# Designing a minibinder for an SMI1/KNR4 family protein, edit by edit

The target is an SMI1/KNR4 family protein, and the chain used here may be only one of its domains. The binder is an 84-residue minibinder. Structures and outcomes alike are computed, not measured: every effect reported below rests on how a structure prediction model scores the interface.

Target sequence: MQHWTGTPIIDAPVLHRLMRTLAALDIILSEEEWLRVHRYHNNTLQSDAAWGSVHNGAGDHLHVLFTNKGTLLKGFDHESPLSPHNGEDDEIYPGMYDEVPECFMRILDQHEDALDRDDVTFCIWQEKDQLNWMTGRWLELAAAEEDESDAEGGAAFLLGYIEETPEAYIDWAEGYYDIQAMSLAAVTEIYNEAPISAELIRRLNPKRDVSAALDELERYGYAVLRGEGSK

Starting binder sequence: MKKRLTVSIRIYTDRKGKVKAYVYRGSPRIQRLVRMFVHKLQEGNIPLTETITYPVEGDDDDELIEALKEFLEKFLEEIKEGEE

Here is the predicted structure of the unmutated complex.
């Protein structure tokens, strides 16, 4: 087990809030679930645990588990030299899951299909009350075999989907969702965790089925405002 | 000066029956376009086990996007005709 020395990772509480925020925006901007990039689920895999994910549509993914024992990042970059699919036997890169705390490994094993356990190019965790992010032996092995940027297994690339500001999200989303002139004020309200109203949804996506969006947001635990117009 | 873009798409079904797609990673606009295309292939249960690679050319990014869109639409039409 060794310290993570690659790209800086957003503090776990901030990462948790951001992934929840980004998933709400994707629900508002896309009625089609298959098109969304950012997703968030609370208590789906394990009670008192949350699960954020990124699926970019190009075959890459990031899963983040937020538990009362800490936080785990597990990702797959299909272009990484660390990919299991570069070899003939589809074996996971050596040391990828070595020394992963049992609390996280149990979730990965119990939900291997949902978390794409065997498609992995980086695994990084931070136990509760610890300052450092940790990895298995894979990082040391990769550093000996690959260029510095390739040795991280695509962590910087996939974490790049975690848009830390409303402006960054708008820049990405206008291109991806083919939206013109998104409201910075409206996106900022979502980043500030304001309760979500029908009016806010219409400002973000005039084509969205507002009643369905409010129902979906409420089902995922977001604070919603239901006025007379939401009937 | 013309710009070139090469897009690759590899789609296959793994041993668990899950459809996997490994796709060129471009700008968000390109990602959306290719994701829409892959989704249409998956809805039709069209098994594509080859990498599709093609160049598109244009004078600016908007022309490159339109050229790619036209190519993908024609490709889908050719697949539908081949099914008959």
């Amino acid at each position: 087990m060794q310290h993570w020395t690659g790209t800086p990772i957003i503090d776990a509480p901030v990462l948790h809030r951001l992934m929840r925020t980004l998933a709400a925006l994707d629900i508002i901007l896309s009625e089609e679930e298959w098109l969304r990039v950012h997703r968030y689920h609370n208590n789906t895999l394990q009670s008192d645990a949350a699960w954020g994910s990124v699926h970019n549509g190009a075959g890459d993914h990031l899963h983040v588990l937020f538990t009362n024992k800490g936080t785990l990042l597990k990702g797959f970059d299909h272009e990484s030299p660390l990919s299991p699919h570069n070899g003939e036997d589809d074996e996971i890169y050596p040391g990828m899951y070595d020394e992963v705390p049992e609390c996280f490994m149990r979730i990965l094993d119990q939900h291997e299909d949902a978390l794409d356990r065997d498609d992995v190019t980086f695994c990084i965790w931070q136990e509760k009350d610890q300052l450092n992010w940790m990895t298995g032996r894979w990082l040391e092995l990769a550093a000996a075999e690959e260029d510095e940027s390739d040795a991280e297994g695509g962590a910087a690339f996939l974490l790049g989907y975690i848009e830390e500001t409303p402006e960054a999200y708008i820049d990405w989303a206008e291109g991806y969702y083919d939206i013109q002139a998104m409201s910075l004020a409206a996106v900022t309200e979502i980043y500030n965790e304001a309760p979500i109203s029908a009016e806010l949804i219409r400002r973000l996506n005039p084509k969205r089925d507002v009643s369905a969006a409010l129902d979906e947001l409420e089902r995922y635990g977001y604070a919603v405002l239901r006025g007379e117009g939401s009937k | 000066m013309k710009k070139r873009l090469t897009v690759s798409i590899r789609i296959y079904t793994d041993r668990k029956g899950k459809v996997k797609a490994y796709v060129y990673r471009g700008s968000p606009r390109i990602q959306r376009l290719v994701r829409m295309f892959v989704h249409k292939l998956q809805e039709g249960n069209i098994p594509l086990t080859e990498t599709i690679t093609y160049p598109v050319e244009g004078d600016d990014d908007d022309e490159l996007i339109e050229a790619l869109k036209e190519f993908l639409e024609k490709f889908l039409e050719e697949i539908k005709e081949g099914e008959e």

The starting design meets the target along one strand, the loop after it and the helix that follows. On the strand, the binder's K18 and K20 form salt bridges with the target's D116 and D119, while the backbone of A21 pairs with that of G59. In the loop, R25 reaches an acidic patch made by the target's D60, D77 and E79. On the helix, P28, R29, Q31 and R32 lie near the target's W172, G175 and Y176, and R35, M36 and H39 sit by its W34.

Each variant is built on the reference, meaning the best design so far. Only a variant predicted to bind better replaces it.

## R25I + R35N

Claim: the R25I + R35N variant is a better binder than the reference. Agree or disagree? In the reference, loop residue R25 makes salt bridges with the target's D60, D77 and E79. Helix residue R35 hydrogen-bonds to Y176 and to the backbone around W34 and H55.

Disagree; it is predicted to bind much worse. I25 touches the target's N56, A58 and F157 but has no charge to offer the acids, which probably hurts. N35 keeps the bond to Y176 and loses some of the backbone ones. The two edits can't be separated here.

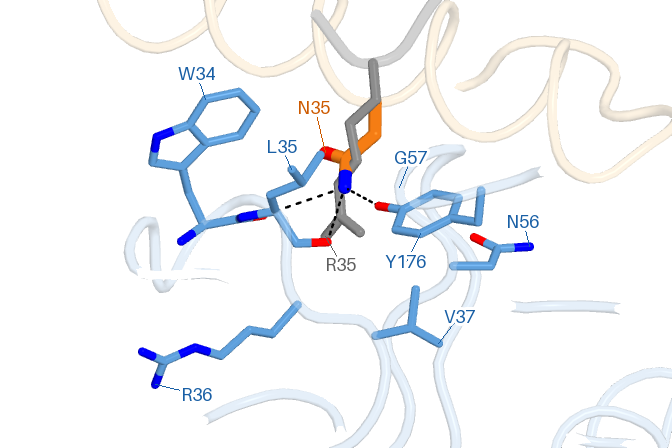
Close-up of R35N near the target's W34, G57 and Y176, with the old side chain in gray, the new one in orange and target residues in blue. These views use one predicted model apiece and draw its polar contacts as dashes; only those that persist from model to model count as bonds in the text.

## R35Q

Rank R35Q against the reference: which binds the target more strongly? The arginine being replaced bonds to Y176 and to several backbone positions, and it lies close to the target's R39, a like charge.

The reference is predicted to bind more strongly. Q35 still bonds to Y176 and to the backbone of L35, but the other backbone bonds are gone. Glutamine is shorter and uncharged, so a reduced reach may explain the loss. R25 also gives up its salt bridges with the target's D60 and D77.

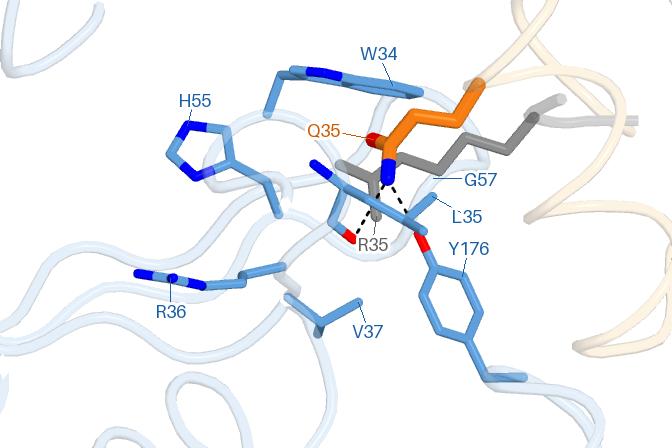
Close-up of R35Q beside the target's L35, H55, G57 and Y176.

## K16R + H39F

What's the verdict on K16R + H39F? K16, in the loop before the binding strand, makes only slight contact with the target's E112 and D113. H39, far along the helix, hydrogen-bonds to W34 and rests against it.

Unfavourable, with much weaker binding predicted. The model doesn't place this variant reliably, so there are no new contacts to interpret. K16R keeps the positive charge and H39F keeps an aromatic ring, but which edit does the damage remains open.

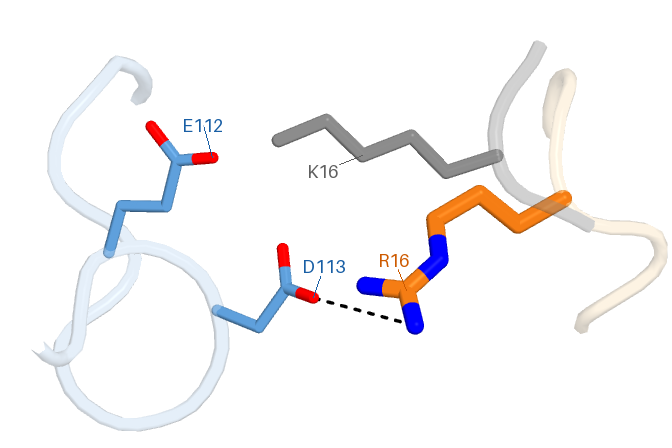
Close-up of K16R near the target's E112 and D113.

## R25L + H39R

True or false: R25L + H39R would cost the binder some of its binding to the target. R25 holds the acidic patch through salt bridges, and H39 bonds to the target's W34.

True, some binding is predicted to be lost. L25 now has only a marginal contact with E79, and R39 still lies against W34 but without the hydrogen bond. A nonpolar leucine is likely a poor partner for an acidic patch, though H39R may share the blame.

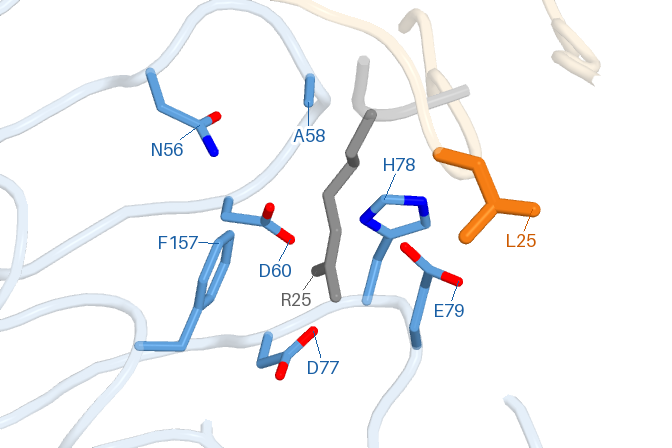
Close-up of R25L near the target's D60, D77, E79 and F157.

## R29E + Q31E

Is R29E + Q31E a gain-of-affinity pair? Both residues are on the first helix. R29 rests on the target's G175, while Q31 hydrogen-bonds to Y161 and touches Y176.

No, the pair is predicted to reduce affinity. E29 stays against G175, and E31 keeps its bond to Y161 while shifting towards N56 and G57. The local contacts mostly survive, so the likelier problem is charge: this adds acid to a binder facing an acid-rich surface. Nearby, R25 loses its salt bridge with the target's D60.

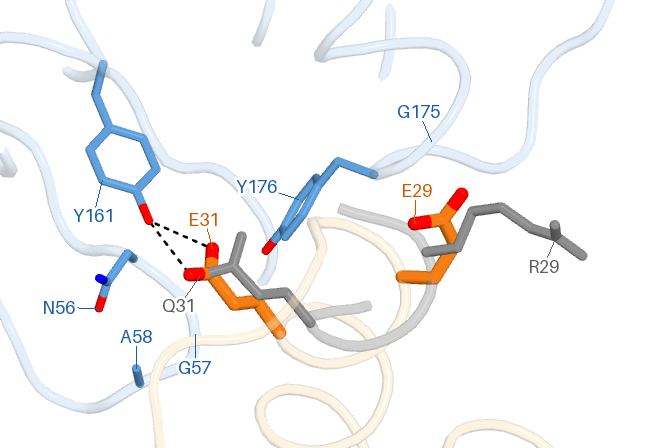
Close-up of R29E and Q31E with the target's N56, Y161, G175 and Y176.

## K18H + H39D

Claim: the K18H + H39D variant is a better binder than the reference. Agree or disagree? K18 makes a salt bridge with the target's D116 and a hydrogen bond to the backbone of D113. H39 bonds to W34.

Disagree; the prediction is for far weaker binding. The modelled placement is again unreliable, so contacts can't settle the cause. The charge change is at least suggestive, since the pair removes a lysine that faces acids and adds an aspartate.

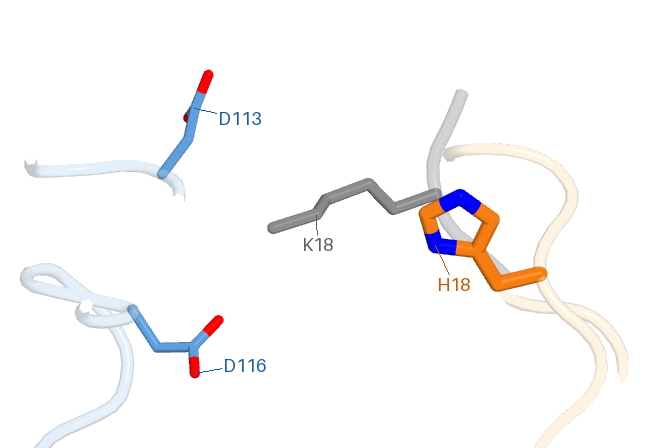
Close-up of K18H, laid onto the earlier design's pose, near the target's D113 and D116.

## G26P

Rank G26P against the reference: which binds the target more strongly? G26 sits in the loop between the binding strand and the helix, and has no lasting contact with the target.

The variant is predicted to be stronger, and it becomes the new reference. P26 now rests on the target's A58, and Q31 gains a hydrogen bond to the backbone of N56. There are costs too, including the salt bridge between K20 and D119. Proline is more rigid than glycine, so a steadier loop may contribute.

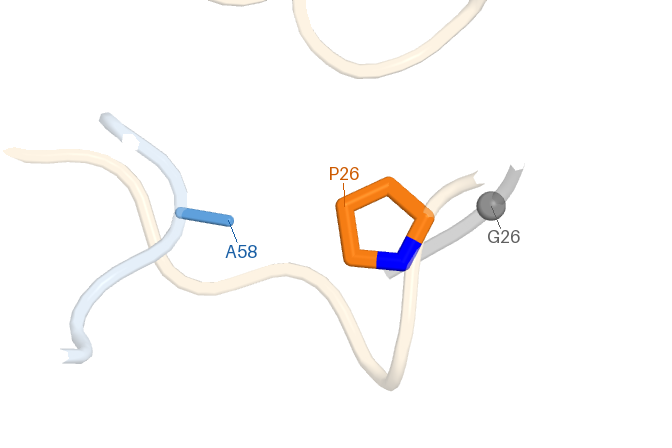
Close-up of G26P near the target's A58.

## R25K + R35N

What's the verdict on R25K + R35N? In the new reference, R25 makes a salt bridge with the target's D77 and touches F157. R35 again bonds to Y176 and to nearby backbone.

Unfavourable: binding is predicted to be much weaker. K25 keeps its positive charge and its contact with F157, yet the salt bridge with D77 disappears. N35 retains the bond to Y176 but none to the backbone. Asparagine's shorter side chain may account for that part, though the edits are not isolated.

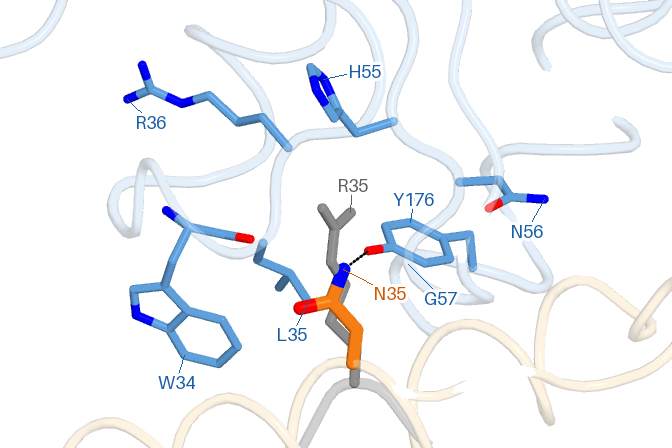
Close-up of R35N near the target's W34, H55, G57 and Y176.

## A21V + R25K

True or false: A21V + R25K would cost the binder some of its binding to the target. A21 is the strand residue whose backbone pairs with the target's G59, and R25 holds D77.

True, and the predicted loss is large. V21 only grazes G57, A58 and G59, with the backbone pairing gone, and K25 again lacks the salt bridge with D77. Valine is bulkier than alanine, so crowding at the strand is plausible, but either edit could be responsible.

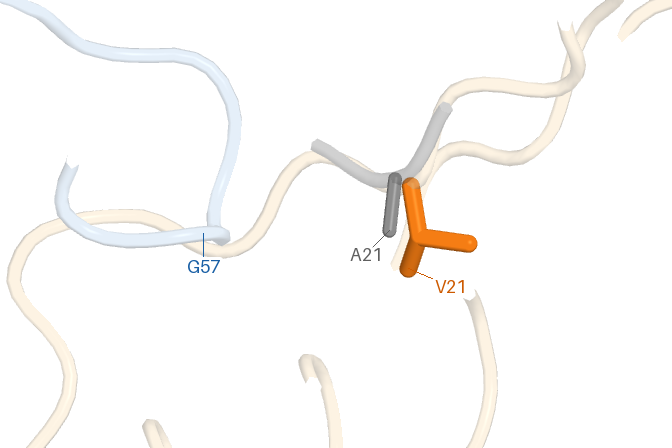
Close-up of A21V near the target's G57.

## P26M

Is P26M a gain-of-affinity substitution? The proline is the residue carried forward in the loop, where it lies on the target's A58.

No, it is predicted to reduce affinity sharply. M26 has no lasting contact with the target. Other residues do gain some: K20 regains its salt bridge with D119, and R15 forms one with D90. Those gains evidently don't compensate in the model. Methionine is much more flexible than proline, which may matter in this loop.

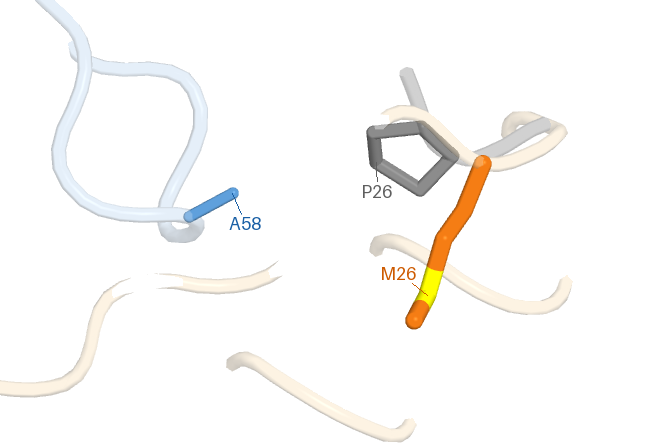
Close-up of P26M near the target's A58.

## Y24W + P28R

Claim: the Y24W + P28R variant is a better binder than the reference. Agree or disagree? Y24, in the loop, touches the target's E79. P28, at the start of the helix, rests on W172, G175 and Y176.

Disagree; it is predicted to bind far worse. W24 still meets E79, and R28 even adds a salt bridge with D171. Elsewhere, Q31 loses its bond to W172 and R32 its bond to the backbone of Y176. Those losses may outweigh the new charge pairing, but the contacts don't say which edit causes them.

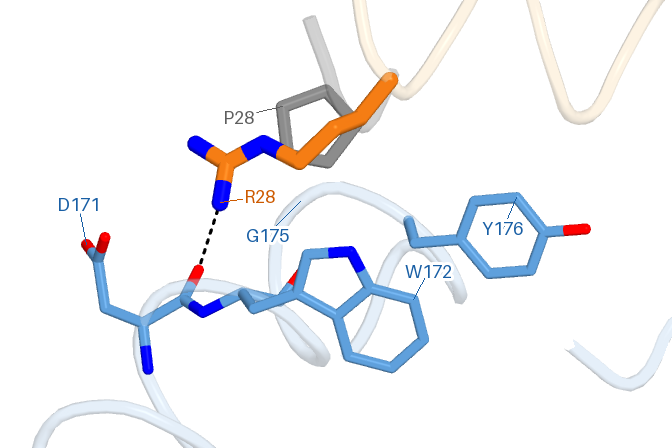
Close-up of P28R near the target's D171, W172, G175 and Y176.

## R25M

Rank R25M against the reference: which binds the target more strongly? Here the arginine that bridges to D77 and touches F157 is changed alone.

The reference is predicted to bind far more strongly. M25 turns to the target's N56 and A58, and P26 loses its own contact with A58. With no charge, methionine can't replace the salt bridge to D77, which is the likeliest reason for the drop.

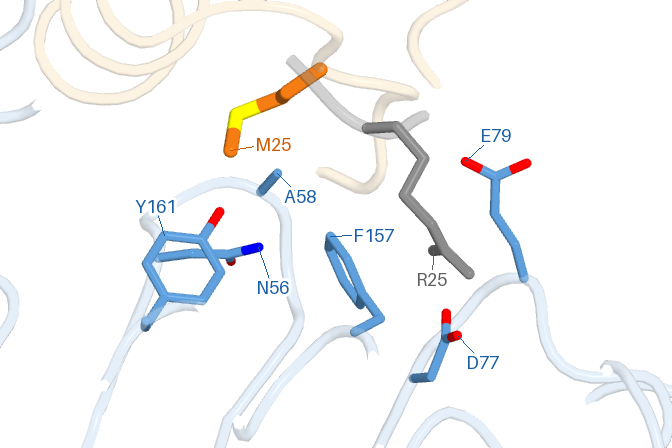
Close-up of R25M with the target's N56, A58, D77 and F157.

## R25H

What's the verdict on R25H? The same arginine is replaced, this time by a shorter side chain that can still be polar.

Unfavourable, with much weaker binding predicted. H25 makes only a glancing contact with E79, and Q31 loses its hydrogen bonds to W172 and the backbone of N56. Histidine is usually only partly charged near neutral pH, so it is probably a weak stand-in for arginine beside these acids.

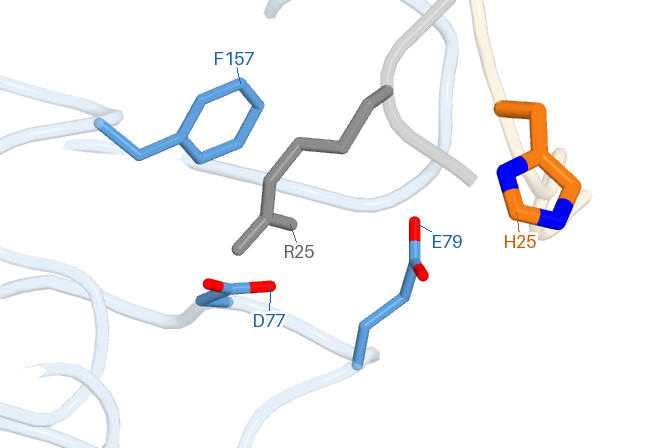
Close-up of R25H near the target's D77, E79 and F157.

## R35Y

True or false: R35Y would cost the binder some of its binding to the target. R35 bonds to Y176 and to the backbone of L35, R36 and H55, with the target's like-charged R39 nearby.

True, a large loss is predicted. Y35 lies against L35, N56, G57 and Y176 but makes none of the old hydrogen bonds. A bulky ring may simply suit this spot less well than a slimmer polar chain.

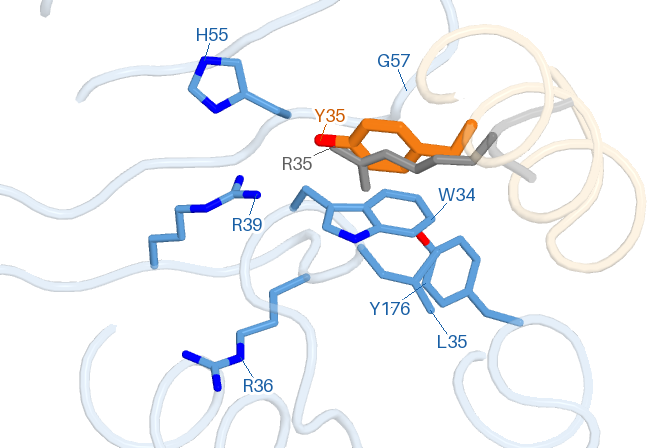
Close-up of R35Y among the target's L35, H55, G57 and Y176.

## R35W

Is R35W a gain-of-affinity substitution? It puts an even larger aromatic at the same helix position.

No, affinity is predicted to fall by a large margin. W35 touches the target's W34, L35 and G57 and bonds to the backbone of W34, but the bond to Y176 is lost. As with tyrosine, size is a plausible culprit, and the added contact area doesn't make up for it.

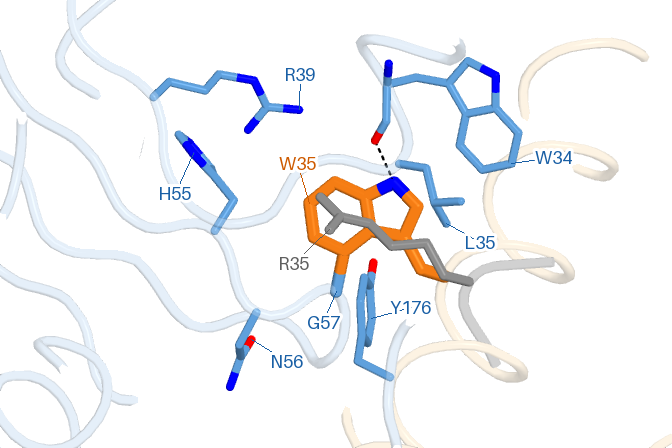
Close-up of R35W near the target's W34, L35, G57 and Y176.

## R35Q + M36I

Claim: the R35Q + M36I variant is a better binder than the reference. Agree or disagree? R35 has the bonds described above, while its neighbour M36 only skims the target's W34.

Agree, it is predicted to bind better, and it becomes the reference. Q35 keeps the bond to Y176 and gives up those to the backbone. I36 now sits firmly against W34, and H39 bonds to W34 as well. Nonpolar isoleucine plausibly suits that aromatic surface. R35Q alone was predicted to weaken the starting design, so its partner edit, or the proline now at position 26, may change the balance.

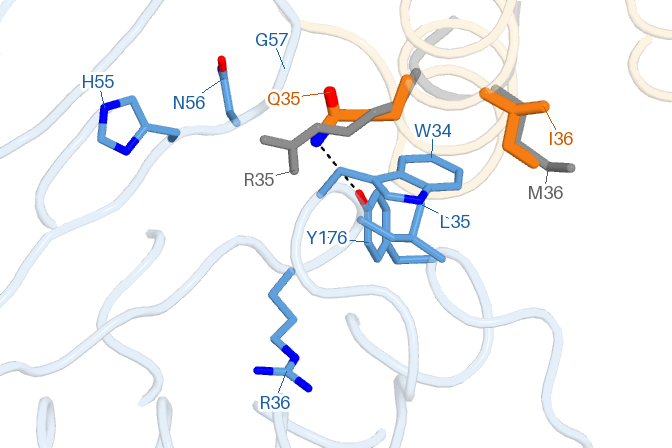
Close-up of R35Q and M36I near the target's W34, G57 and Y176.

## D60T

Rank D60T against the reference: which binds the target more strongly? This is the binder's own D60, in a distant acidic loop, not the target residue of the same number. It has no lasting contact with the target.

The reference is predicted to bind more strongly. T60 doesn't touch the target either, and the only listed change is that Q31 loses its contact with N56. The contacts don't really explain the result.

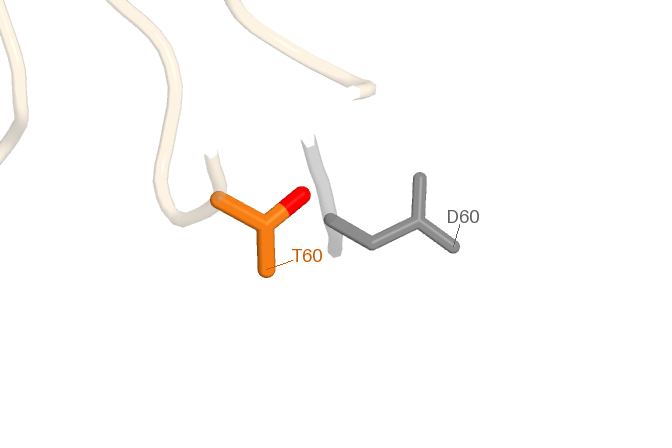
Close-up of D60T, with no target residue close enough to be drawn.

## The final design

The best design overall is therefore the starting binder with G26P + R35Q + M36I, and it is predicted to bind better than the start.

Final binder sequence: MKKRLTVSIRIYTDRKGKVKAYVYRPSPRIQRLVQIFVHKLQEGNIPLTETITYPVEGDDDDELIEALKEFLEKFLEEIKEGEE

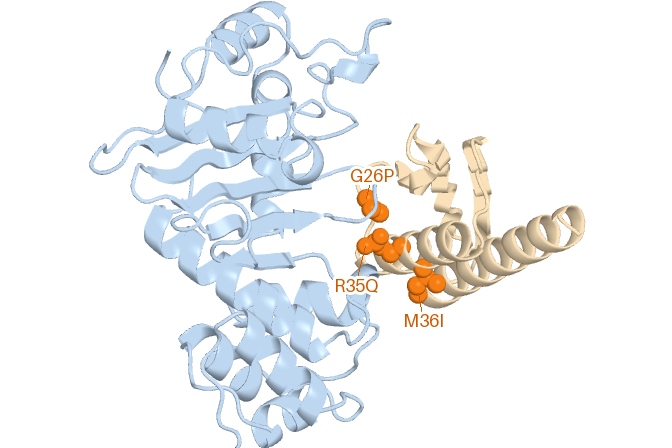
The whole final complex, with the target in pale blue, the binder in pale orange and the side chains that differ from the start as orange spheres.

## What this target wants from a binder

The clearest preference is for arginine at position 25, facing the target's D77. Every replacement there is predicted to weaken binding, including methionine and histidine tested alone. Lysine also loses the salt bridge, though it was only tried alongside other edits.

At position 26, the predictions favor proline over both glycine and methionine: a compact, rigid residue against A58.

Position 35 depends on its surroundings. Tyrosine and tungsten-sized bulk such as tryptophan are predicted to do badly, and asparagine appears only in weaker pairs. Glutamine is unfavorable alone in the starting design but favorable with isoleucine at 36, where a nonpolar side chain can cover the target's W34.

Other advice is more tentative, because the edits came in pairs. The predictions favor keeping small A21 on the strand, K18 facing acids, P28 against W172 and Y176, and H39 beside W34. They also caution against adding acidic residues at 29 and 31. Y22 and R32 make contacts in the final model, but neither was varied, so their importance remains untested.